# Design review: a nanobody against a *Rickettsia* guanosine polyphosphate pyrophosphohydrolase

## The target and its site

The target is guanosine polyphosphate pyrophosphohydrolase from the *Rickettsia* endosymbiont of *Culicoides newsteadi*; the chain used may be a single domain of it. Enzymes of this family break down the alarm nucleotides that bacteria make under stress.

Target sequence: MDRKISSKEMVESLWLQGKYDILLIKLCDRIHNMQTIEIKPSEKIKKIIQETKYSFLPLAKYFGSTIENELRQLCLKPKL

The site is mostly helical. One stretch supplies Val11, Glu12, Trp15, Leu16, Tyr20, Asp21 and Leu24; another supplies Pro58, Leu59, Lys61, Tyr62 and Phe63, with Gly64 in the loop that follows. It is a largely greasy, aromatic surface with a few charges around it.

The binder is a nanobody, numbered sequentially along its chain rather than by an antibody scheme.

Starting binder sequence: QVQLQESGGGLVQAGGSLRLSCAASGNTEDINEMGWYRQAPGKERELVASILDIGFPKYADSVKGRFTISRDNAKNTVYLQMNSLKPEDTAVYYCAADRPQRRGLRSIFTRNFDYWGQGTQVTVSS

Backbone model:
Amino acid sequence: MDRKISSKEMVESLWLQGKYDILLIKLCDRIHNMQTIEIKPSEKIKKIIQETKYSFLPLAKYFGSTIENELRQLCLKPKL
Amino acid sequence: QVQLQESGGGLVQAGGSLRLSCAASGNTEDINEMGWYRQAPGKERELVASILDIGFPKYADSVKGRFTISRDNAKNTVYLQMNSLKPEDTAVYYCAADRPQRRGLRSIFTRNFDYWGQGTQVTVSS
Repeated sequence: MDRKISSKEMVESLWLQGKYDILLIKLCDRIHNMQTIEIKPSEKIKKIIQETKYSFLPLAKYFGSTIENELRQLCLKPKL
Repeated sequence: QVQLQESGGGLVQAGGSLRLSCAASGNTEDINEMGWYRQAPGKERELVASILDIGFPKYADSVKGRFTISRDNAKNTVYLQMNSLKPEDTAVYYCAADRPQRRGLRSIFTRNFDYWGQGTQVTVSS
């Protein structure tokens, strides 16, 4: 069943609802997932990196430079 | 320094449509949020719509379903498509833009738009 909301749709929905604390938690979860990405199957690794780069990283600047920089580096040099 | 230039205002009959444009020029590289405010005579300036560089449009309740904000980042231009116009929409419409303050989420909530246009008149006749 392909009715699940994409990461971009989820992020936009939380933003429009003003649920910024939840968004911060989601960003931190994503940083953790990127830091441990090597345990995932190869096809999921590519998808996770793409989702992070295009759905999460542009949002990170609104939560501070530390989070933005960490996520950007993980997207450029994933731990594989 | 950023300059904002609105265009597309004018006189229109109730039920009609107008499309406003706002082009940003100057040091536009870090413009984050752009939007539209309006001020009717004797009233406070109010947010109409805004949009981030990543999208995520927001609307005042009074215009939802009738107005659509969009943005072309390559042209540093924001648009407001106004449909089903009412006499109550008569106002001066101002374009506004901000830059990220890199102080976290609080700066977004304060709506401290750094740059403002000169305004464009929209008049909706009965």

Structures and binding effects in this review are all computational inferences; none is an observation. Each mutant is compared with the baseline, meaning the best design so far.

## CDR1 and CDR3 around Tyr62

The first mutant combines N32D in CDR1 with D98I and I108L in CDR3. The starting design has no reliably modelled position on the target, so the old contacts of Asn32, Asp98 and Ile108 cannot be stated. Relative to the baseline, N32D, D98I and I108L together probably bind far better. A trustworthy pose now appears: binder Asp32 lies against target Tyr62, and Leu108 nestles among Trp15, Tyr20, Tyr62 and Phe63, while Ile98 has no lasting contact. Leucine suits that greasy patch, but so should isoleucine, so the gain cannot be pinned on any one change. All three carry forward.

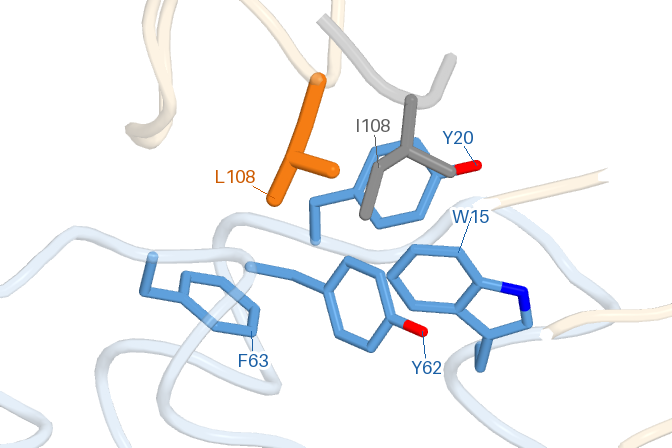
Close-up of I108L, with the old side chain in gray, the new one in orange and target residues Trp15, Tyr20, Tyr62 and Phe63 in blue. Throughout, dashed lines are the polar contacts of just the one model drawn; the text counts only contacts that most of the models share.

The next mutant carries F109M, T110S and D114K, all in CDR3. In the baseline, Phe109 rests on target Tyr20 and Asp21, whereas Thr110 and Asp114 have no lasting contact. With F109M, T110S and D114K in place, the binder is predicted to outperform the baseline. Yet Met109 only grazes Tyr20, and Ser110 and Lys114 still touch nothing consistently. Nearby, Leu105 picks up Asp21 and gives up Phe63. These contacts do not explain the improvement. The three changes join the baseline.

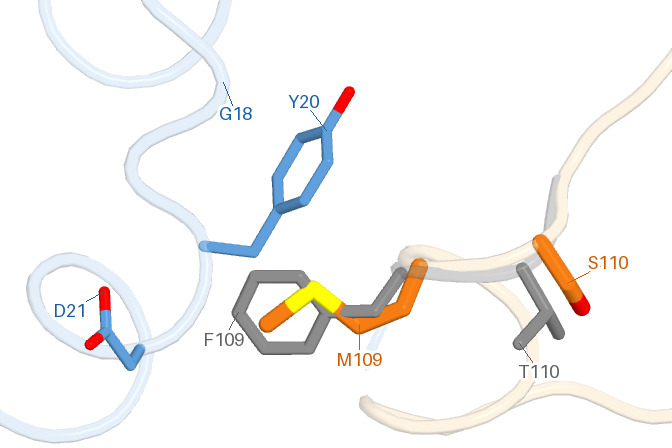
Close-up of F109M and T110S near target residues Gly18, Tyr20 and Asp21.

## CDR2 and the turn of CDR3

Here L52F and F56Y in CDR2 are paired with G104N in CDR3. Leu52 sits against target Trp15 and Tyr62; Phe56 covers Val11, Glu12 and Trp15; Gly104 shares a backbone-to-backbone hydrogen bond with Tyr62. Under L52F, F56Y and G104N, the predicted affinity moves sharply downward. The model no longer finds a dependable pose, so no new contacts can be read. One likely contributor is Asn104, which puts a side chain where glycine has none. The baseline stands.

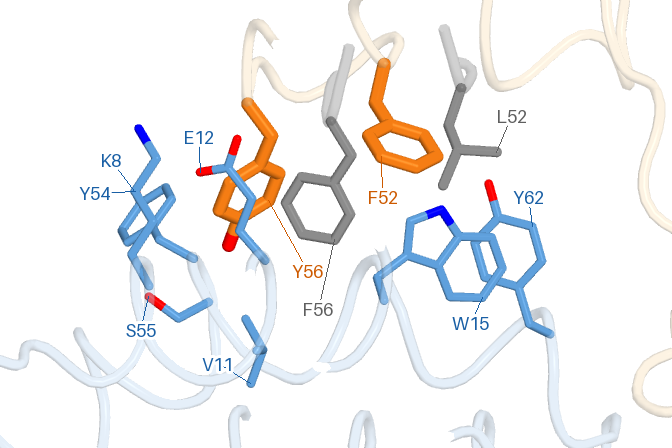
Close-up of L52F and F56Y with target residues including Val11, Glu12, Trp15 and Tyr62.

This mutant brings together D32S, G104L and L105H. Asp32 lies against target Tyr62 and also hydrogen-bonds to it through its own backbone. Gly104 makes its backbone bond with the same tyrosine, and Leu105 rests on Tyr20, Asp21 and Leu24. The binder bearing D32S, G104L and L105H is expected to stick to the target far worse than the baseline. Its placement is too uncertain to assign contacts. Histidine is more polar than leucine, which may suit the ground beside Leu24 poorly, though the three effects are entangled. The baseline is unchanged.

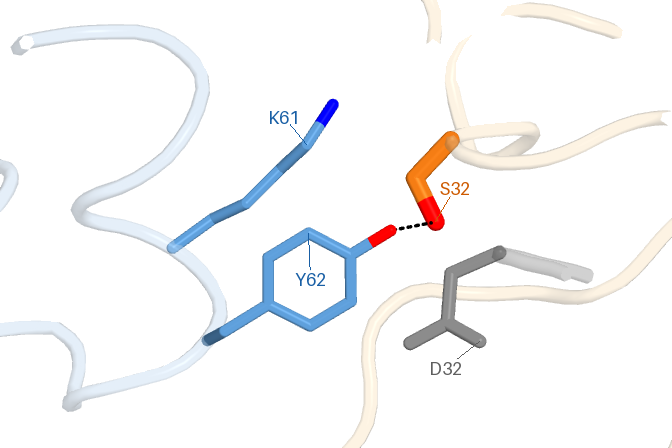
Close-up of D32S beside target residues Lys61 and Tyr62.

Next come F56N and K58M in CDR2, with G104F in CDR3. Phe56 covers target Val11, Glu12 and Trp15, Lys58 lies along Leu16, and Gly104 holds its backbone bond with Tyr62. Annotation for F56N, K58M and G104F: strongly affinity-reducing, by prediction. Again no credible pose remains. Asn56 swaps a large aromatic ring for a small polar group, a plausible loss next to Val11 and Trp15. None of the three is kept.

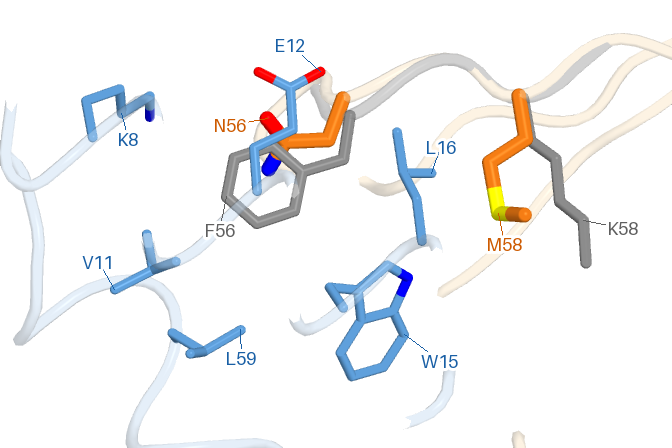
Close-up of F56N and K58M, laid onto the earlier design's pose, near target residues Val11, Glu12, Trp15 and Leu16.

Another mutant makes F56Y, L105I and L108F. In the baseline, Phe56 meets target Val11, Glu12 and Trp15; Leu105 meets Tyr20, Asp21 and Leu24; Leu108 meets Trp15, Tyr20, Tyr62 and Phe63. If you make F56Y, L105I and L108F in this binder, predicted binding to the target goes down by a large margin.

This time the pose survives and can be read. Tyr56 keeps its old partners and adds Leu59. Ile105 trades Tyr20 and Asp21 for Phe63 while holding Leu24, and Phe108 loses Phe63. Elsewhere, Asp32 gains a salt bridge with Lys61, and Pro57 gains a backbone hydrogen bond to Trp15 and contact with Leu16. Against that, Ile54 leaves Tyr62 and Lys58 leaves Leu16. The mixed ledger does not account for so large a drop; the bulkier ring at 108 may fit less well. The baseline stays.

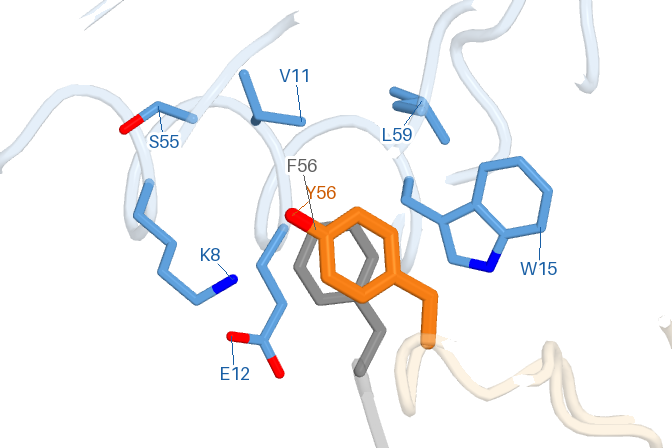
Close-up of F56Y with target residues Val11, Glu12, Trp15 and Leu59.

## CDR3 and the charges near Lys61

This mutant has P57T in CDR2, plus L108G and N112D in CDR3. Pro57 makes only slight contact with target Glu12 and Leu16, Leu108 fills the space among Trp15, Tyr20, Tyr62 and Phe63, and Asn112 has no lasting partner. Relative to the baseline, P57T, L108G and N112D together probably bind far worse. The modelled pose is lost. Glycine has no side chain with which to cover the aromatic patch, which is the likeliest weakness here. The baseline does not change.

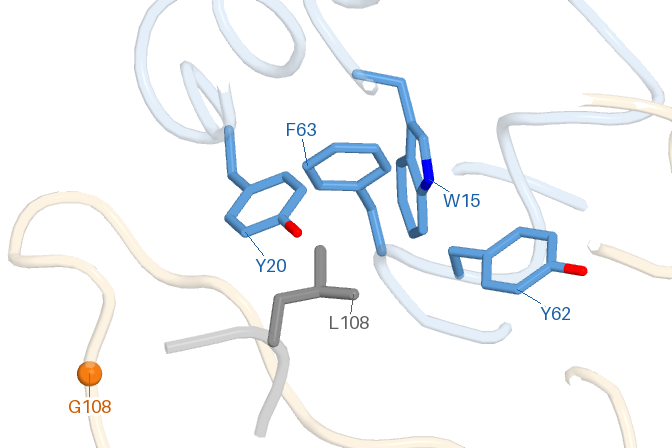
Close-up of L108G, laid onto the earlier design's pose, among target residues Trp15, Tyr20, Tyr62 and Phe63.

R103K, G104L and R111Y alter three CDR3 positions together. Arg103 sits near target Lys61, a like charge; Gly104 has its backbone bond with Tyr62; Arg111 brushes Tyr62. With R103K, G104L and R111Y in place, the binder is predicted to underperform the baseline by a wide margin. No pose can be trusted. Lysine keeps the positive charge, so R103K offers no obvious relief from Lys61, while Leu104 may crowd the glycine's place. All three are dropped.

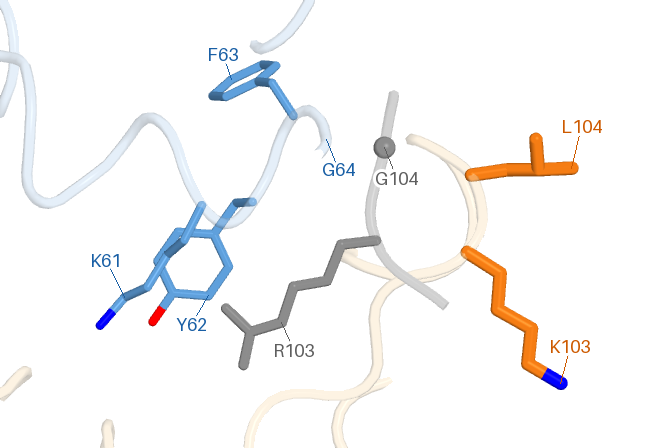
Close-up of R103K and G104L near target residues Lys61, Tyr62, Phe63 and Gly64.

Two CDR2 changes, D53N and I54F, now join L108N in CDR3. Asp53 forms a salt bridge with target Lys61 and a hydrogen bond to Tyr62; Ile54 rests on Pro58, Leu59 and Tyr62; Leu108 occupies the aromatic patch. Under D53N, I54F and L108N, the predicted affinity falls steeply. The mutant has no well-defined position on the target. Asn53 is neutral and cannot form the salt bridge with Lys61, a probable cost, though the other two changes may matter as much. The baseline holds.

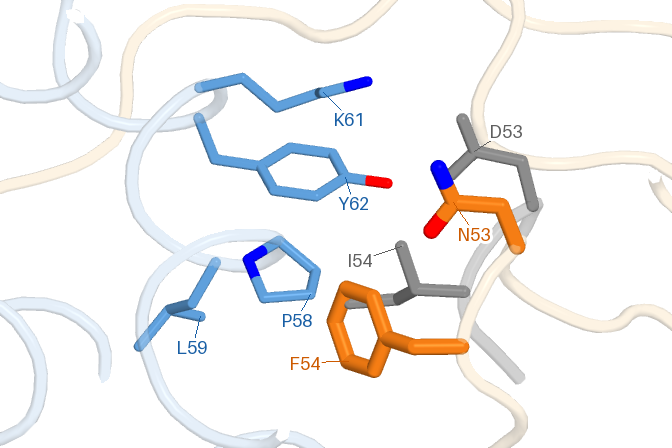
Close-up of D53N and I54F with target residues Pro58, Leu59, Lys61 and Tyr62.

The next combination is F56S in CDR2 with I98R and G104I in CDR3. Phe56 covers target Val11, Glu12 and Trp15, Ile98 has no lasting contact, and Gly104 keeps its backbone bond with Tyr62. The binder bearing F56S, I98R and G104I is expected to stick to the target far worse than the baseline. The model gives no firm pose. Serine is small and polar, so it probably leaves much of the surface under Phe56 bare. The earlier residues remain.

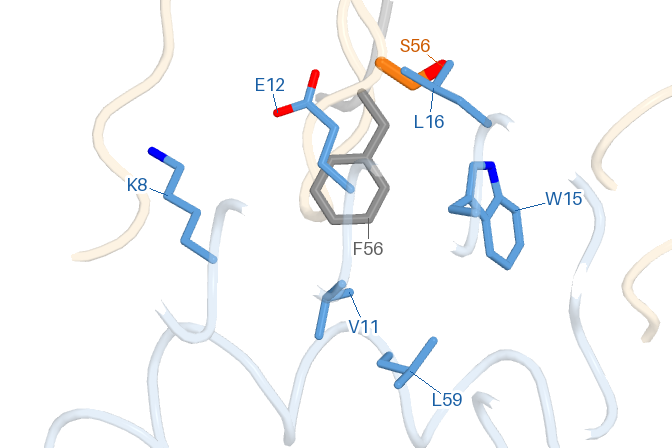
Close-up of F56S around target residues Val11, Glu12, Trp15 and Leu59.

## The Trp15 and Tyr62 faces

L52K and I54V in CDR2 come with L105G in CDR3. Leu52 touches target Trp15 and Tyr62, Ile54 touches Pro58, Leu59 and Tyr62, and Leu105 touches Tyr20, Asp21 and Leu24. Annotation for L52K, I54V and L105G: strongly affinity-reducing, as modelled. The pose dissolves. I54V is a mild trim, but Gly105 removes a whole greasy side chain, which probably hurts more. The baseline is retained.

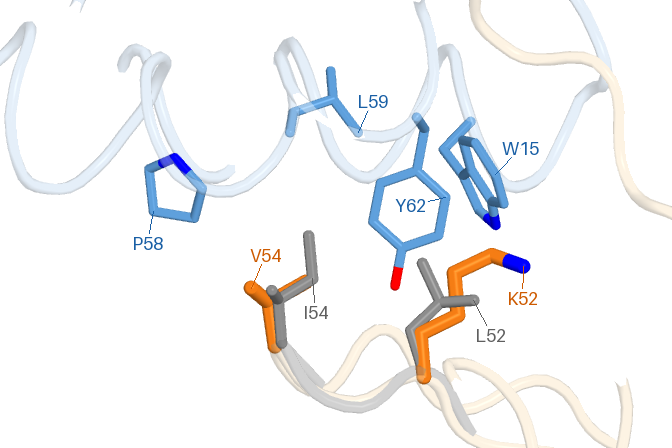
Close-up of L52K and I54V, laid onto the earlier design's pose, near target residues Trp15, Pro58, Leu59 and Tyr62.

This mutant joins L52Q to G104N and L108F. Leu52 rests on target Trp15 and Tyr62, Gly104 is bonded to Tyr62 backbone to backbone, and Leu108 sits among Trp15, Tyr20, Tyr62 and Phe63. If you make L52Q, G104N and L108F in this binder, predicted binding to the target drops heavily. Contacts cannot be assigned afterward. Glutamine is polar where leucine offers grease to two aromatic rings, a likely but unisolated fault. Nothing carries forward.

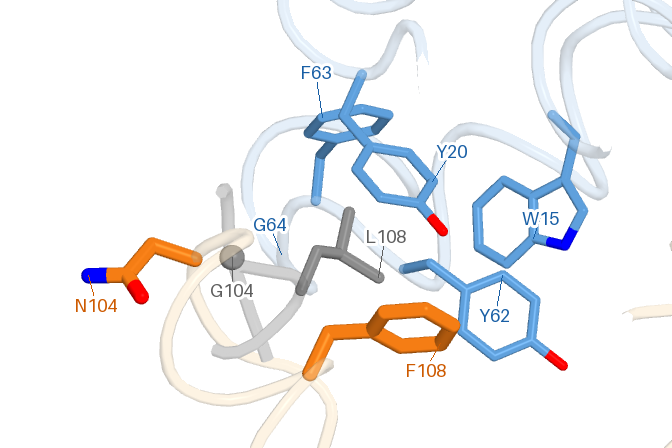
Close-up of G104N and L108F with target residues Trp15, Tyr20, Tyr62, Phe63 and Gly64.

L52F and P57D in CDR2 are combined with G104P in CDR3. Leu52 lies on target Trp15 and Tyr62, Pro57 lightly meets Glu12 and Leu16, and Gly104 holds its backbone bond with Tyr62. Relative to the baseline, L52F, P57D and G104P together probably bind far worse. No reliable pose emerges. Asp57 brings a negative charge toward Glu12, which likely repels it, but its share of the loss is unknown. The baseline remains.

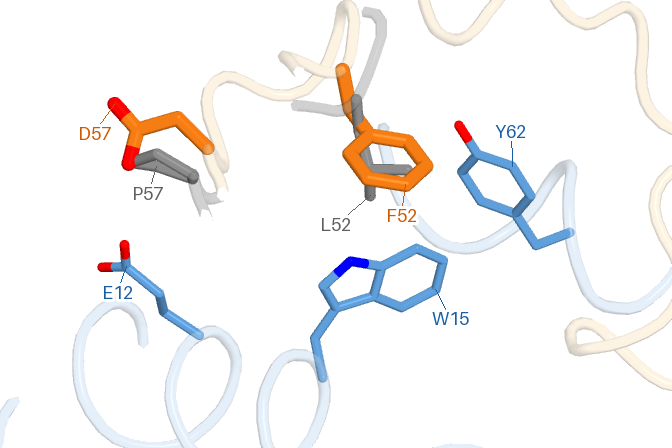
Close-up of L52F and P57D beside target residues Glu12, Trp15 and Tyr62.

Three CDR3 changes follow: G104I, L108V and M109L. Gly104 has its backbone bond with target Tyr62, Leu108 fills the patch of Trp15, Tyr20, Tyr62 and Phe63, and Met109 grazes Tyr20. With G104I, L108V and M109L in place, the binder is predicted to fall far short of the baseline. The mutant cannot be placed with confidence. Valine is smaller than leucine and may fill the patch less completely. The baseline is kept.

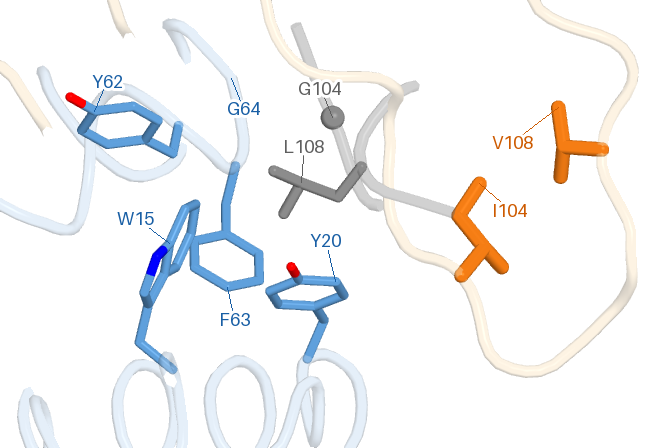
Close-up of G104I and L108V, laid onto the earlier design's pose, near target residues Trp15, Tyr20, Tyr62, Phe63 and Gly64.

## Position 108 and its surroundings

Now L108I, N112D and F113W are made together in CDR3. Leu108 sits among target Trp15, Tyr20, Tyr62 and Phe63; Asn112 and Phe113 have no lasting contact. Under L108I, N112D and F113W, the predicted affinity moves upward. Ile108 keeps every one of leucine's partners, and Asp112 and Trp113 still touch nothing consistently, so the contacts do not explain the gain. Position 108 is back to its starting residue, which suggests that either branched side chain can serve. This mutant becomes the baseline.

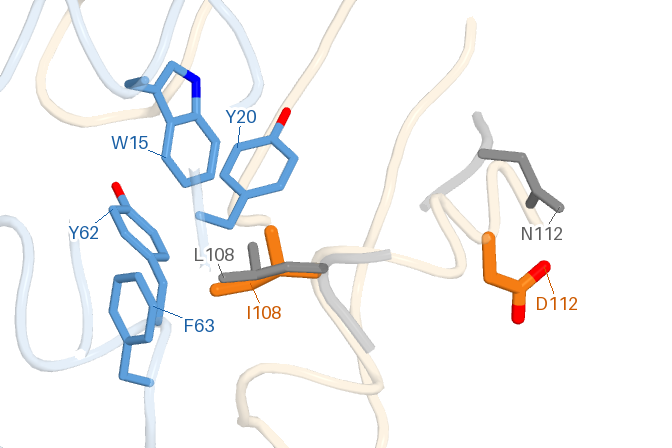
Close-up of L108I and N112D with target residues Trp15, Tyr20, Tyr62 and Phe63.

D32L in CDR1, F56S in CDR2 and I108V in CDR3 form the next mutant. Asp32 lies against target Tyr62, Phe56 covers Val11, Glu12 and Trp15, and Ile108 fills the aromatic patch. The binder bearing D32L, F56S and I108V is expected to stick to the target far worse than the baseline. The pose is lost. Both Ser56 and Val108 are smaller than what they replace, so poorer coverage of the greasy surface is a reasonable inference. The baseline stays.

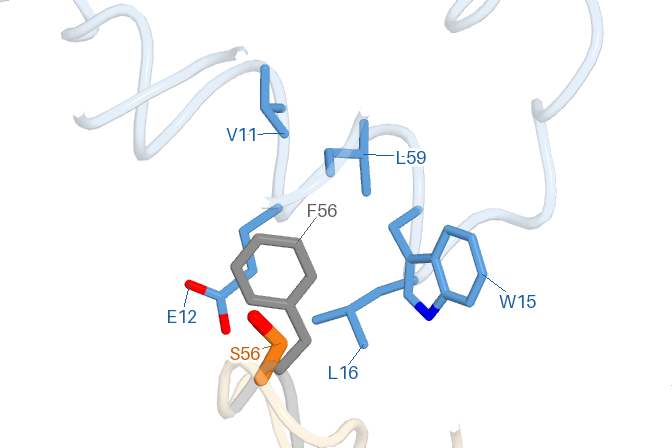
Close-up of F56S, laid onto the earlier design's pose, around target residues Val11, Glu12, Trp15 and Leu59.

The last mutant carries L52Y and F56R in CDR2 and M109F in CDR3. Leu52 meets target Trp15 and Tyr62, Phe56 meets Val11, Glu12 and Trp15, and Met109 skims Tyr20. Annotation for L52Y, F56R and M109F: strongly affinity-reducing, on prediction. No dependable pose results. Arg56 might attract Glu12, but it also sets a charge against Val11 and Trp15, which probably costs more. These changes are discarded.

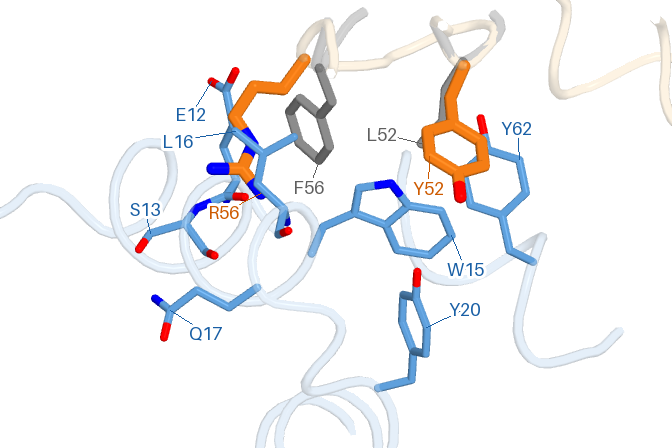
Close-up of L52Y and F56R, laid onto the earlier design's pose, near target residues Glu12, Trp15, Leu16 and Tyr62.

The overall best is therefore the mutant that adds L108I, N112D and F113W, predicted to bind far better than the starting design.

Final binder sequence: QVQLQESGGGLVQAGGSLRLSCAASGNTEDIDEMGWYRQAPGKERELVASILDIGFPKYADSVKGRFTISRDNAKNTVYLQMNSLKPEDTAVYYCAAIRPQRRGLRSIMSRDWKYWGQGTQVTVSS

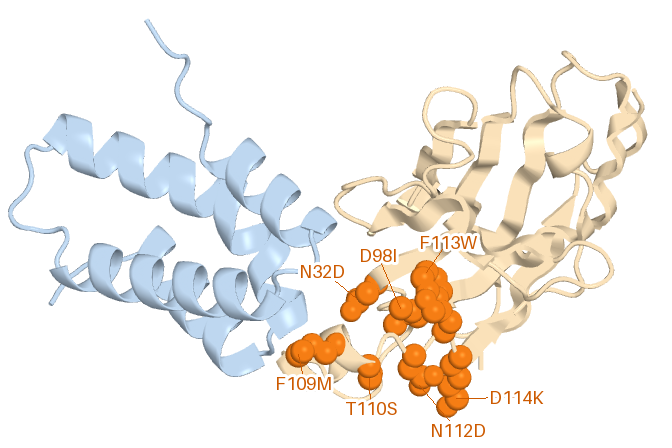
The whole final complex, with the target in pale blue, the binder in pale orange and the side chains that differ from the start as orange spheres.

## What this target wants from a binder

The predictions favor a greasy CDR2 and CDR3 surface laid over Trp15 and Tyr62, with one well-placed negative charge. Every mutant combines several changes, so these lessons are leanings, not isolated effects.

Position 108 wants a medium-sized branched side chain: leucine and isoleucine both serve, while mutants with phenylalanine, valine, glycine or asparagine there all fare far worse. Position 56 favors phenylalanine over Val11, Glu12 and Trp15; even tyrosine, which keeps those contacts, appears only in losing mutants. Position 52 favors leucine over larger aromatic, polar or charged replacements. Leu105 and Ile54 also look worth keeping for their greasy contacts.

Gly104 is best left alone. Every replacement tried there, small or large, coincides with a heavy predicted loss, which fits a tight spot beside its backbone bond with Tyr62.

Asp53 should keep its negative charge for Lys61, and Asp32 is the favored residue against Tyr62. Arg103 sits near Lys61 with a like charge; only lysine is tried there, so a neutral side chain remains an open question. Avoid adding negative charge near Glu12.

Finally, the residues at 110, 112, 113 and 114 touch nothing consistently, yet changes there accompany both later gains. Their role is unexplained, and testing them singly would be informative.